# Fitting a nanobody to a GFA family protein

How does a binder grip a surface where greasy side chains lie among polar and charged ones? Covering the greasy groups releases water, but every polar group buried alongside them needs a new partner. That is the problem posed by this patch of strands and loops on a GFA family protein from Actinomycetota.

The target sequence: MAAREASCHCGQLRLEVAGDPFVVSMCHCLACKRRIGSAFGMQAAFTPDQVQIVGSFSDYLRVSDEADRKEHVFHFCPDCGSQVFYTEPDEPDLVVVSVGAFADSSFLPPTESGYDSRRHPWLAVPATIERHDGQ

The starting nanobody: QVQLVESGGRLVQTGGSLRLSCAASGDTSRIYRMGWFRQAPGKEREFVAAIFWSTGLSYYADSVAGRFTISRDNAKNTVALQMNSLKPEDTAIYYCAAAYTARRRDDFDYWGQGTQVTVSS

Folding the sequences together gives this model.
Amino acid sequence: MAAREASCHCGQLRLEVAGDPFVVSMCHCLACKRRIGSAFGMQAAFTPDQVQIVGSFSDYLRVSDEADRKEHVFHFCPDCGSQVFYTEPDEPDLVVVSVGAFADSSFLPPTESGYDSRRHPWLAVPATIERHDGQ
Amino acid sequence: QVQLVESGGRLVQTGGSLRLSCAASGDTSRIYRMGWFRQAPGKEREFVAAIFWSTGLSYYADSVAGRFTISRDNAKNTVALQMNSLKPEDTAIYYCAAAYTARRRDDFDYWGQGTQVTVSS
Repeated sequence: MAAREASCHCGQLRLEVAGDPFVVSMCHCLACKRRIGSAFGMQAAFTPDQVQIVGSFSDYLRVSDEADRKEHVFHFCPDCGSQVFYTEPDEPDLVVVSVGAFADSSFLPPTESGYDSRRHPWLAVPATIERHDGQ
Repeated sequence: QVQLVESGGRLVQTGGSLRLSCAASGDTSRIYRMGWFRQAPGKEREFVAAIFWSTGLSYYADSVAGRFTISRDNAKNTVALQMNSLKPEDTAIYYCAAAYTARRRDDFDYWGQGTQVTVSS
């Protein structure tokens, strides 16, 4: 069973993670790009029982349009600004960790590429990746 | 509005264990997370531990990680703090806190009266 640590840039917010994520995904939506400050987002999904958190964090609540009212709460280090993980109040079995926070080039590759039509044309993804135009 | 009542604080020896409890009453249906803070004489109140109400995900200050465990009972609207391997530095008034919503810098809206924990050498 793999054991991993994700952290913010300054190291005070740390997540100790046991086992593998149940999905690793890329996201090319514009909101993920703004949130991450990168050409794409990369997230790994875990269940709460896989994750232990040490340190403190601040929250940013983002609410989708009023029709679905989906809430995402992004948790970031108040000292250095790194967003390390997010939760969804309506999804009690979901903890989503930013793949970059592991700072590990051997981390599991993505199996999905969401909002793939918004992917930068110079960016290649693994040939076998499951591509989606939404989600 | 929610009311929070802590219990369980007392005098214990270094290396000992203690369990604090906090009961929430009133408008508890909107609780997003609950947690514990502490304040020693002459110091600022500091974060100890918290738990997200829906997921059960918990998080801890570095100074207590591995020694303290927070848990919840959603049916009873209670949160508990199991404190093991206590040190004199853990001496403080412990406050229960609750938040209804996520906010960037104001994470907890409601506070209890506090319960005194004293760890003797």

Residues are numbered sequentially along each chain, with no antibody numbering scheme. Every structure and verdict here is computed, and no affinity has been measured. Each variant is made from the baseline, the best design so far, and compared with it.

## The binder's CDR2 and CDR3 loops

The starting nanobody has no reliable modelled position on the target, so its residues have no contacts we can trust. What does S54→K/A102→P, adding a charge to CDR2 and a rigid ring to CDR3, do to complex formation?

It is predicted to be disfavoured. The variant also lacks a dependable pose, and we cannot tell which substitution is responsible.

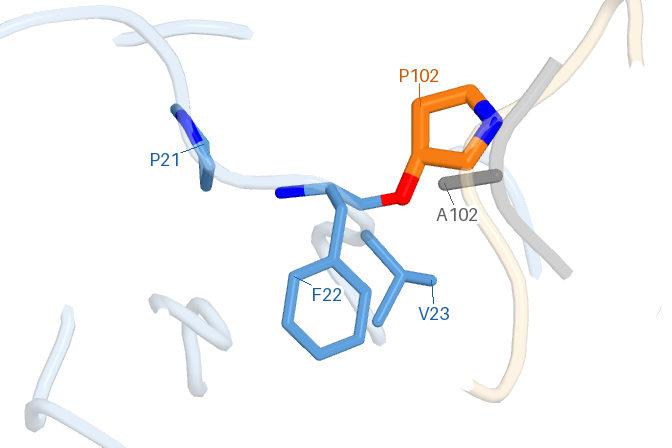
A102→P near target P21, F22 and V23, with the old binder laid onto the new pose and, as in all close-ups, the old side chain gray, the new one orange and target residues blue. Here and below, any dashes link polar atoms that lie close in one sampled model; a bond that most other predictions lack is treated as absent in the text.

Binder Y59, in CDR2, likewise has no established partner. With Y59→E, is predicted binding stronger or weaker?

Weaker, and the placement is still uncertain. Trading an aromatic ring for a carboxylate may remove useful nonpolar surface, though no contacts confirm it.

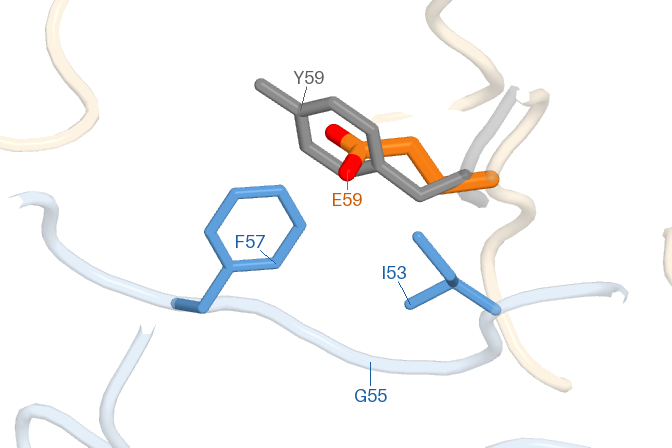
Y59→E with target I53, G55 and F57.

Suppose someone claims that S54→I/L57→F, enlarging two CDR2 residues with no known contacts, makes a better binder. Do you agree?

The prediction disagrees: it binds worse. No clear pose emerges, so extra hydrophobic bulk at this pair of positions does not seem enough to anchor the loop.

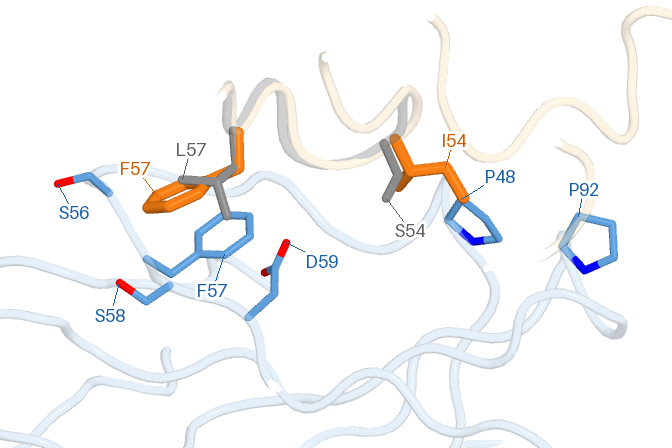
S54→I/L57→F near target P48, F57, D59 and P92, with the old binder laid onto the new pose.

## Around target P92 and F57

Binder T55, another CDR2 residue without a defined partner, loses a hydroxyl and a methyl group in T55→A. How does complex formation respond?

It is predicted to be favoured, and this variant becomes the baseline. A credible pose appears, with A55 resting against target P92. A plausible reason is that the proline ring suits a nonpolar neighbour better than it suits threonine's hydroxyl.

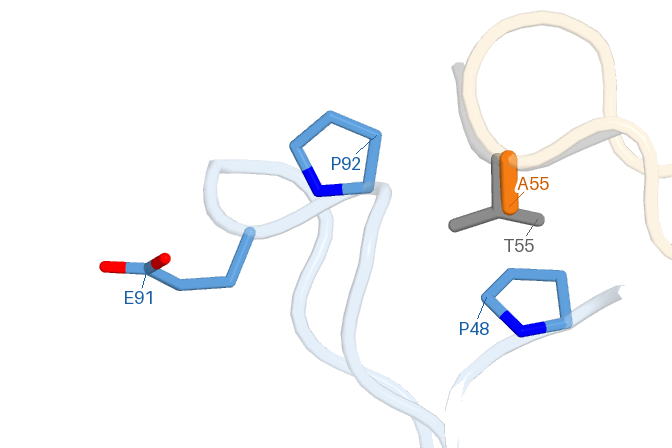
T55→A with target P48, E91 and P92.

Now A55→L lengthens the side chain that touches target P92. Would you expect stronger or weaker binding?

Weaker, by prediction, and the pose becomes unreliable. Leucine is nonpolar too, and there are no trustworthy contacts to explain why it fares worse in this baseline.

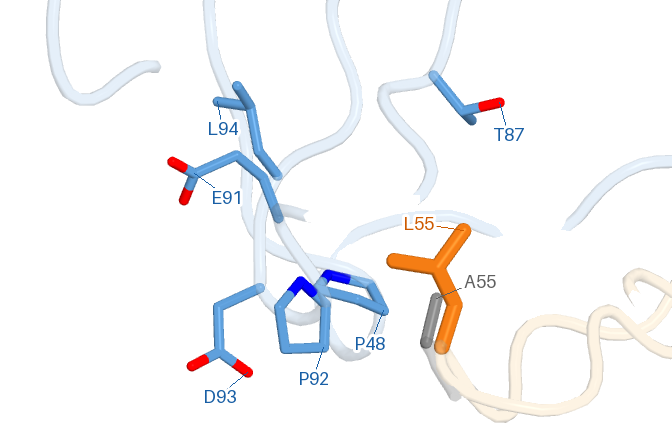
A55→L with target P48, T87 and the stretch from E91 to L94.

Binder F52, in CDR2, lies against target F57 and H75. Is it fair to say that F52→Y, which adds only a hydroxyl, improves binding?

No, binding is predicted to be far worse, and the model can no longer place the nanobody. The ring probably occupies a close-fitting spot where a hydroxyl finds either no room or no partner.

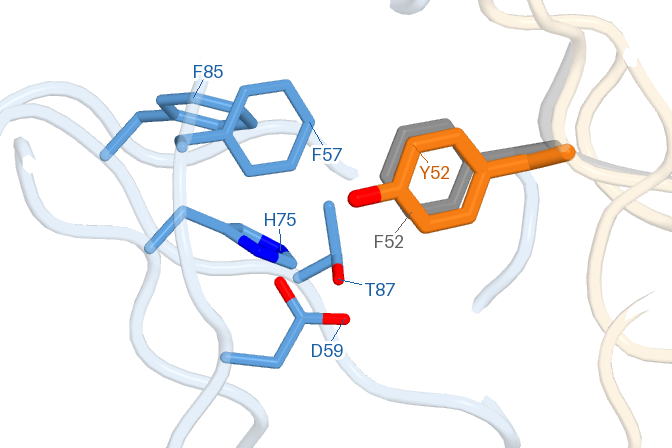
F52→Y with target F57, D59, H75, F85 and T87.

In CDR3, binder D106 touches target S58. What happens to complex formation with D106→M?

It is predicted to be disfavoured, with no settled pose. A short acidic side chain may suit a polar serine better than methionine does, or it may help shape CDR3. The baseline keeps D106.

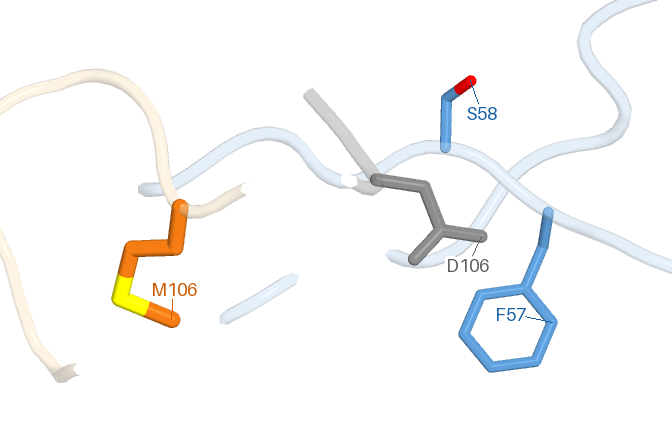
D106→M near target F57 and S58, with the variant laid onto the earlier design's pose.

Return to binder A55 and its contact with target P92. Does A55→P strengthen or weaken binding?

The computed binding is weaker, and the pose is again in doubt. Proline restricts the backbone and removes an amide hydrogen, which may distort this part of CDR2.

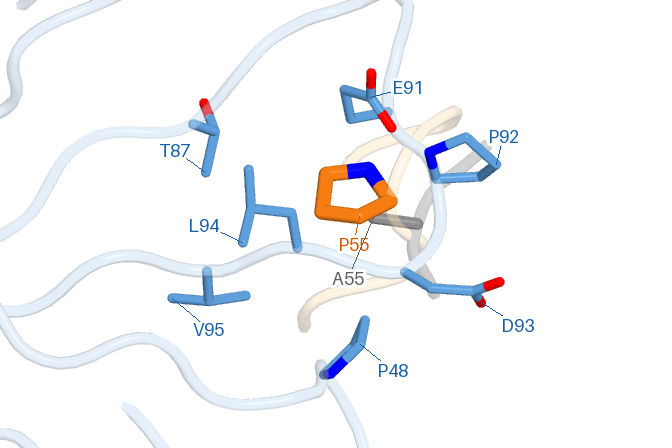
A55→P with target P48, T87, P92 and neighbouring residues.

## Along the strand at target I53

Binder S58, in CDR2, only grazes target I53. Would you accept the claim that S58→K makes a better binder?

The prediction supports it, and K58 joins A55 in the baseline. Its backbone forms a hydrogen bond with the backbone of target I53, and binder Y60 gains contact with target Q52, although binder Y32 loses its hydrogen bond to target T87. No salt bridge appears, so lysine may act by settling the binder's strand against the target's.

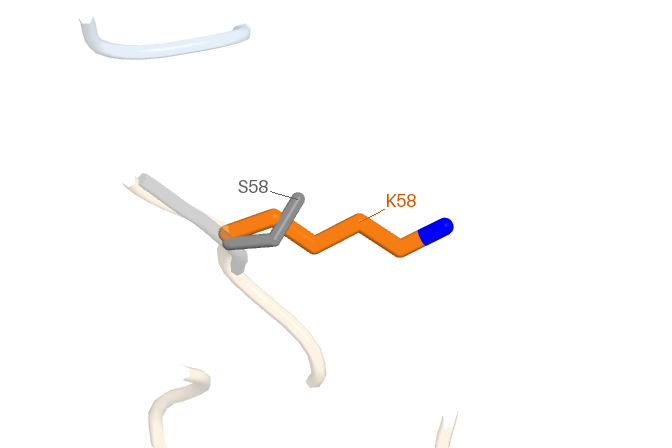
S58→K, with no target residue close enough to be drawn.

Binder A55 meets target P92, while binder L57 nestles among target P48, V51, I53 and V95. What does A55→D/L57→K mean for complex formation?

It is predicted to be strongly disfavoured, and the defined pose disappears. Both substitutions bring charge to nonpolar surfaces, where shedding water is likely to be costly. We cannot divide the blame between them.

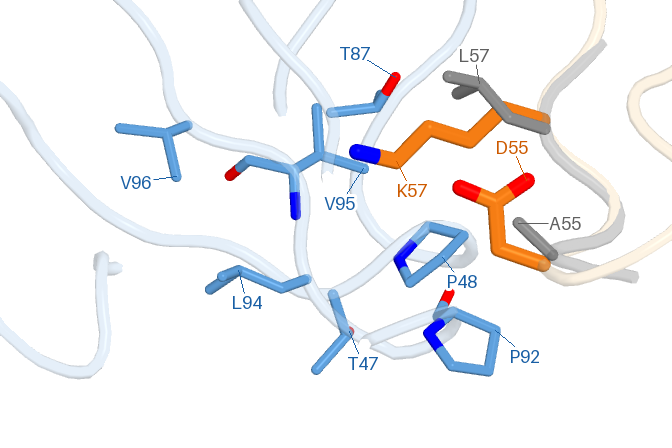
A55→D/L57→K near target P48, T87, P92 and V95, with the variant laid onto the earlier design's pose.

L57→F on its own keeps a hydrophobic side chain beside target P48, V51, I53 and V95. Is binding stronger or weaker?

Much weaker in the model, which loses its hold on the pose. This cluster seems to select for shape as well as greasiness, and a broad, flat ring may not fit where branched leucine does.

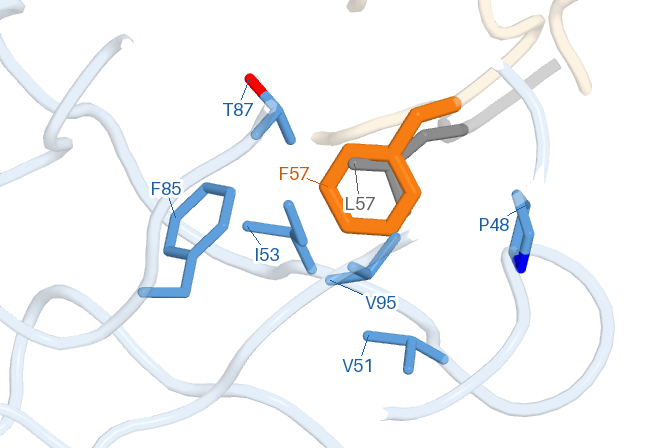
L57→F with target P48, V51, I53, F85, T87 and V95.

## The loops facing target V73, F57 and D59

Binder A102, in CDR3, sets its methyl group against target V73. Does the claim that A102→G improves binding hold up?

It does not: predicted binding is worse. G102 merely brushes target L61 and E71. Binder Y32 now touches target V73 and regains its hydrogen bond to T87, and binder F52 also reaches T87. However, binder K58 loses its backbone bond to target I53, and binder Y60 leaves target Q52. A more flexible CDR3 may let the nanobody shift at the expense of the strand pairing.

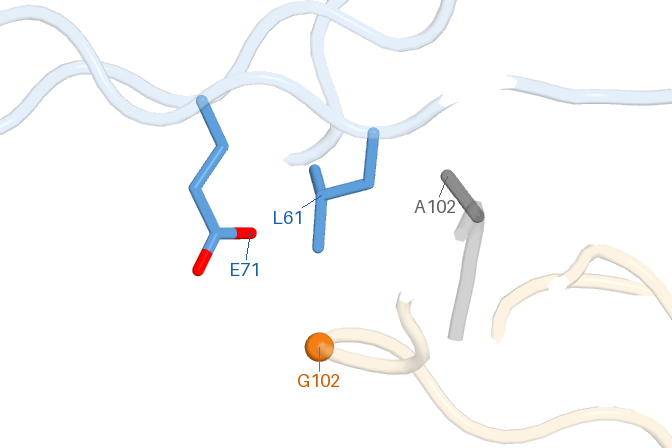
A102→G near target L61 and E71, with the old binder laid onto the new pose.

Binder A55 still touches target P92, and binder R105, in CDR3, has no lasting contact with the target. What do you expect of complex formation with A55→L/R105→F?

It is predicted to be strongly favoured, and both substitutions enter the baseline. L55 spreads across target P48, T87, P92 and D93. F105 lies against target S56 and F57 and makes a backbone hydrogen bond with F57, while binder A102 gives up target V73.

Recall that A55→L fared worse alone, before K58 was present. Perhaps leucine pays off only once F105, K58 or both steady the pose. R105→F is never tested alone, so the credit belongs to the pair.

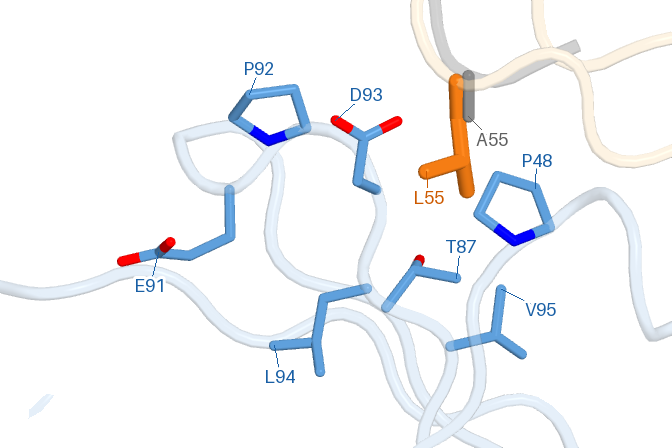
A55→L with target P48, T87, P92, D93 and neighbouring residues.

Binder R33, in CDR1, leans on target F57 and forms a salt bridge with target D59. Which word fits binding after R33→F, stronger or weaker?

Weaker, by a wide predicted margin. F33 touches target F57, D59 and H75 but cannot make the salt bridge. Binder Y32 picks up target V73, P89 and a hydrogen bond to T87, yet binder L57 loses target F85, and binder K58 and F105 both lose their backbone bonds. The likely lesson is that the charge pair helps align the whole interface.

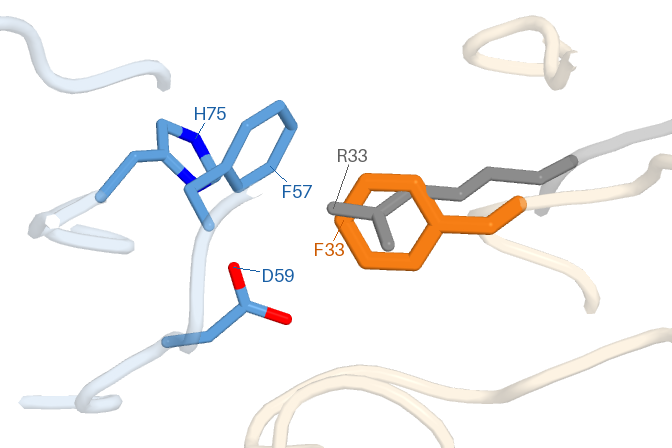
R33→F with target F57, D59 and H75.

Binder F52 remains against target F57 and H75. Do you agree that F52→P makes a better binder?

The prediction says it binds far worse, with no dependable pose. Proline removes the aromatic surface and may also bend the backbone. Taken with the tyrosine variant, this suggests a close fit for phenylalanine.

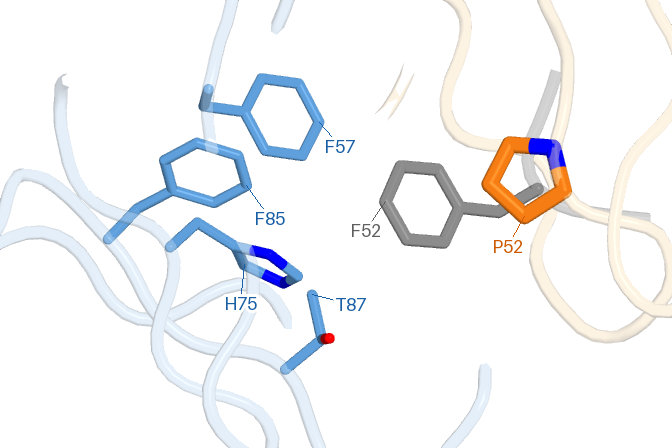
F52→P with target F57, H75, F85 and T87.

## The whole interface

The best design carries T55→L/S58→K/R105→F. It is predicted to bind far better than the starting nanobody, and its modelled interface is well defined.

Its sequence: QVQLVESGGRLVQTGGSLRLSCAASGDTSRIYRMGWFRQAPGKEREFVAAIFWSLGLKYYADSVAGRFTISRDNAKNTVALQMNSLKPEDTAIYYCAAAYTARRFDDFDYWGQGTQVTVSS

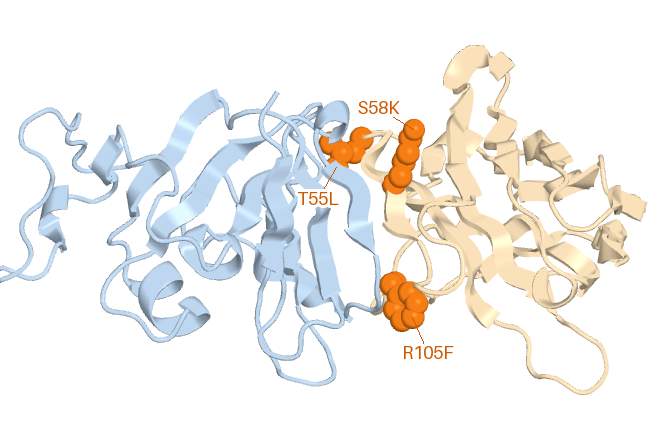
The final complex, with the target pale blue, the binder pale orange and the side chains that differ from the start as orange spheres.

So what does this target want? Around target F57, the predictions favour phenylalanine at binder position 52 and arginine at 33, which also pairs with target D59. Binder Y59 and F105 add further rings against F57. Binder L57 suits the hydrophobic cluster of target V51, I53, F85 and V95. Position 55 favours a nonpolar side chain beside target P92: alanine in the earlier baseline, and leucine in the company of K58 and F105.

The predictions also favour preserving the backbone hydrogen bonds, from binder K58 to target I53, Y60 to I53 and G55, R103 to D59, and F105 to F57. The binder's framework adds a salt bridge from D62 to target R14 and a contact from A65 to target V54, though neither is tested by substitution.

They argue against tyrosine or proline at binder position 52, proline at 55, phenylalanine at 57, and charges placed together at 55 and 57. They also discourage glutamate at 59, glycine at 102 and methionine at 106, each tried in only one baseline, and they weigh heavily against exchanging the salt bridge of R33 for an aromatic contact.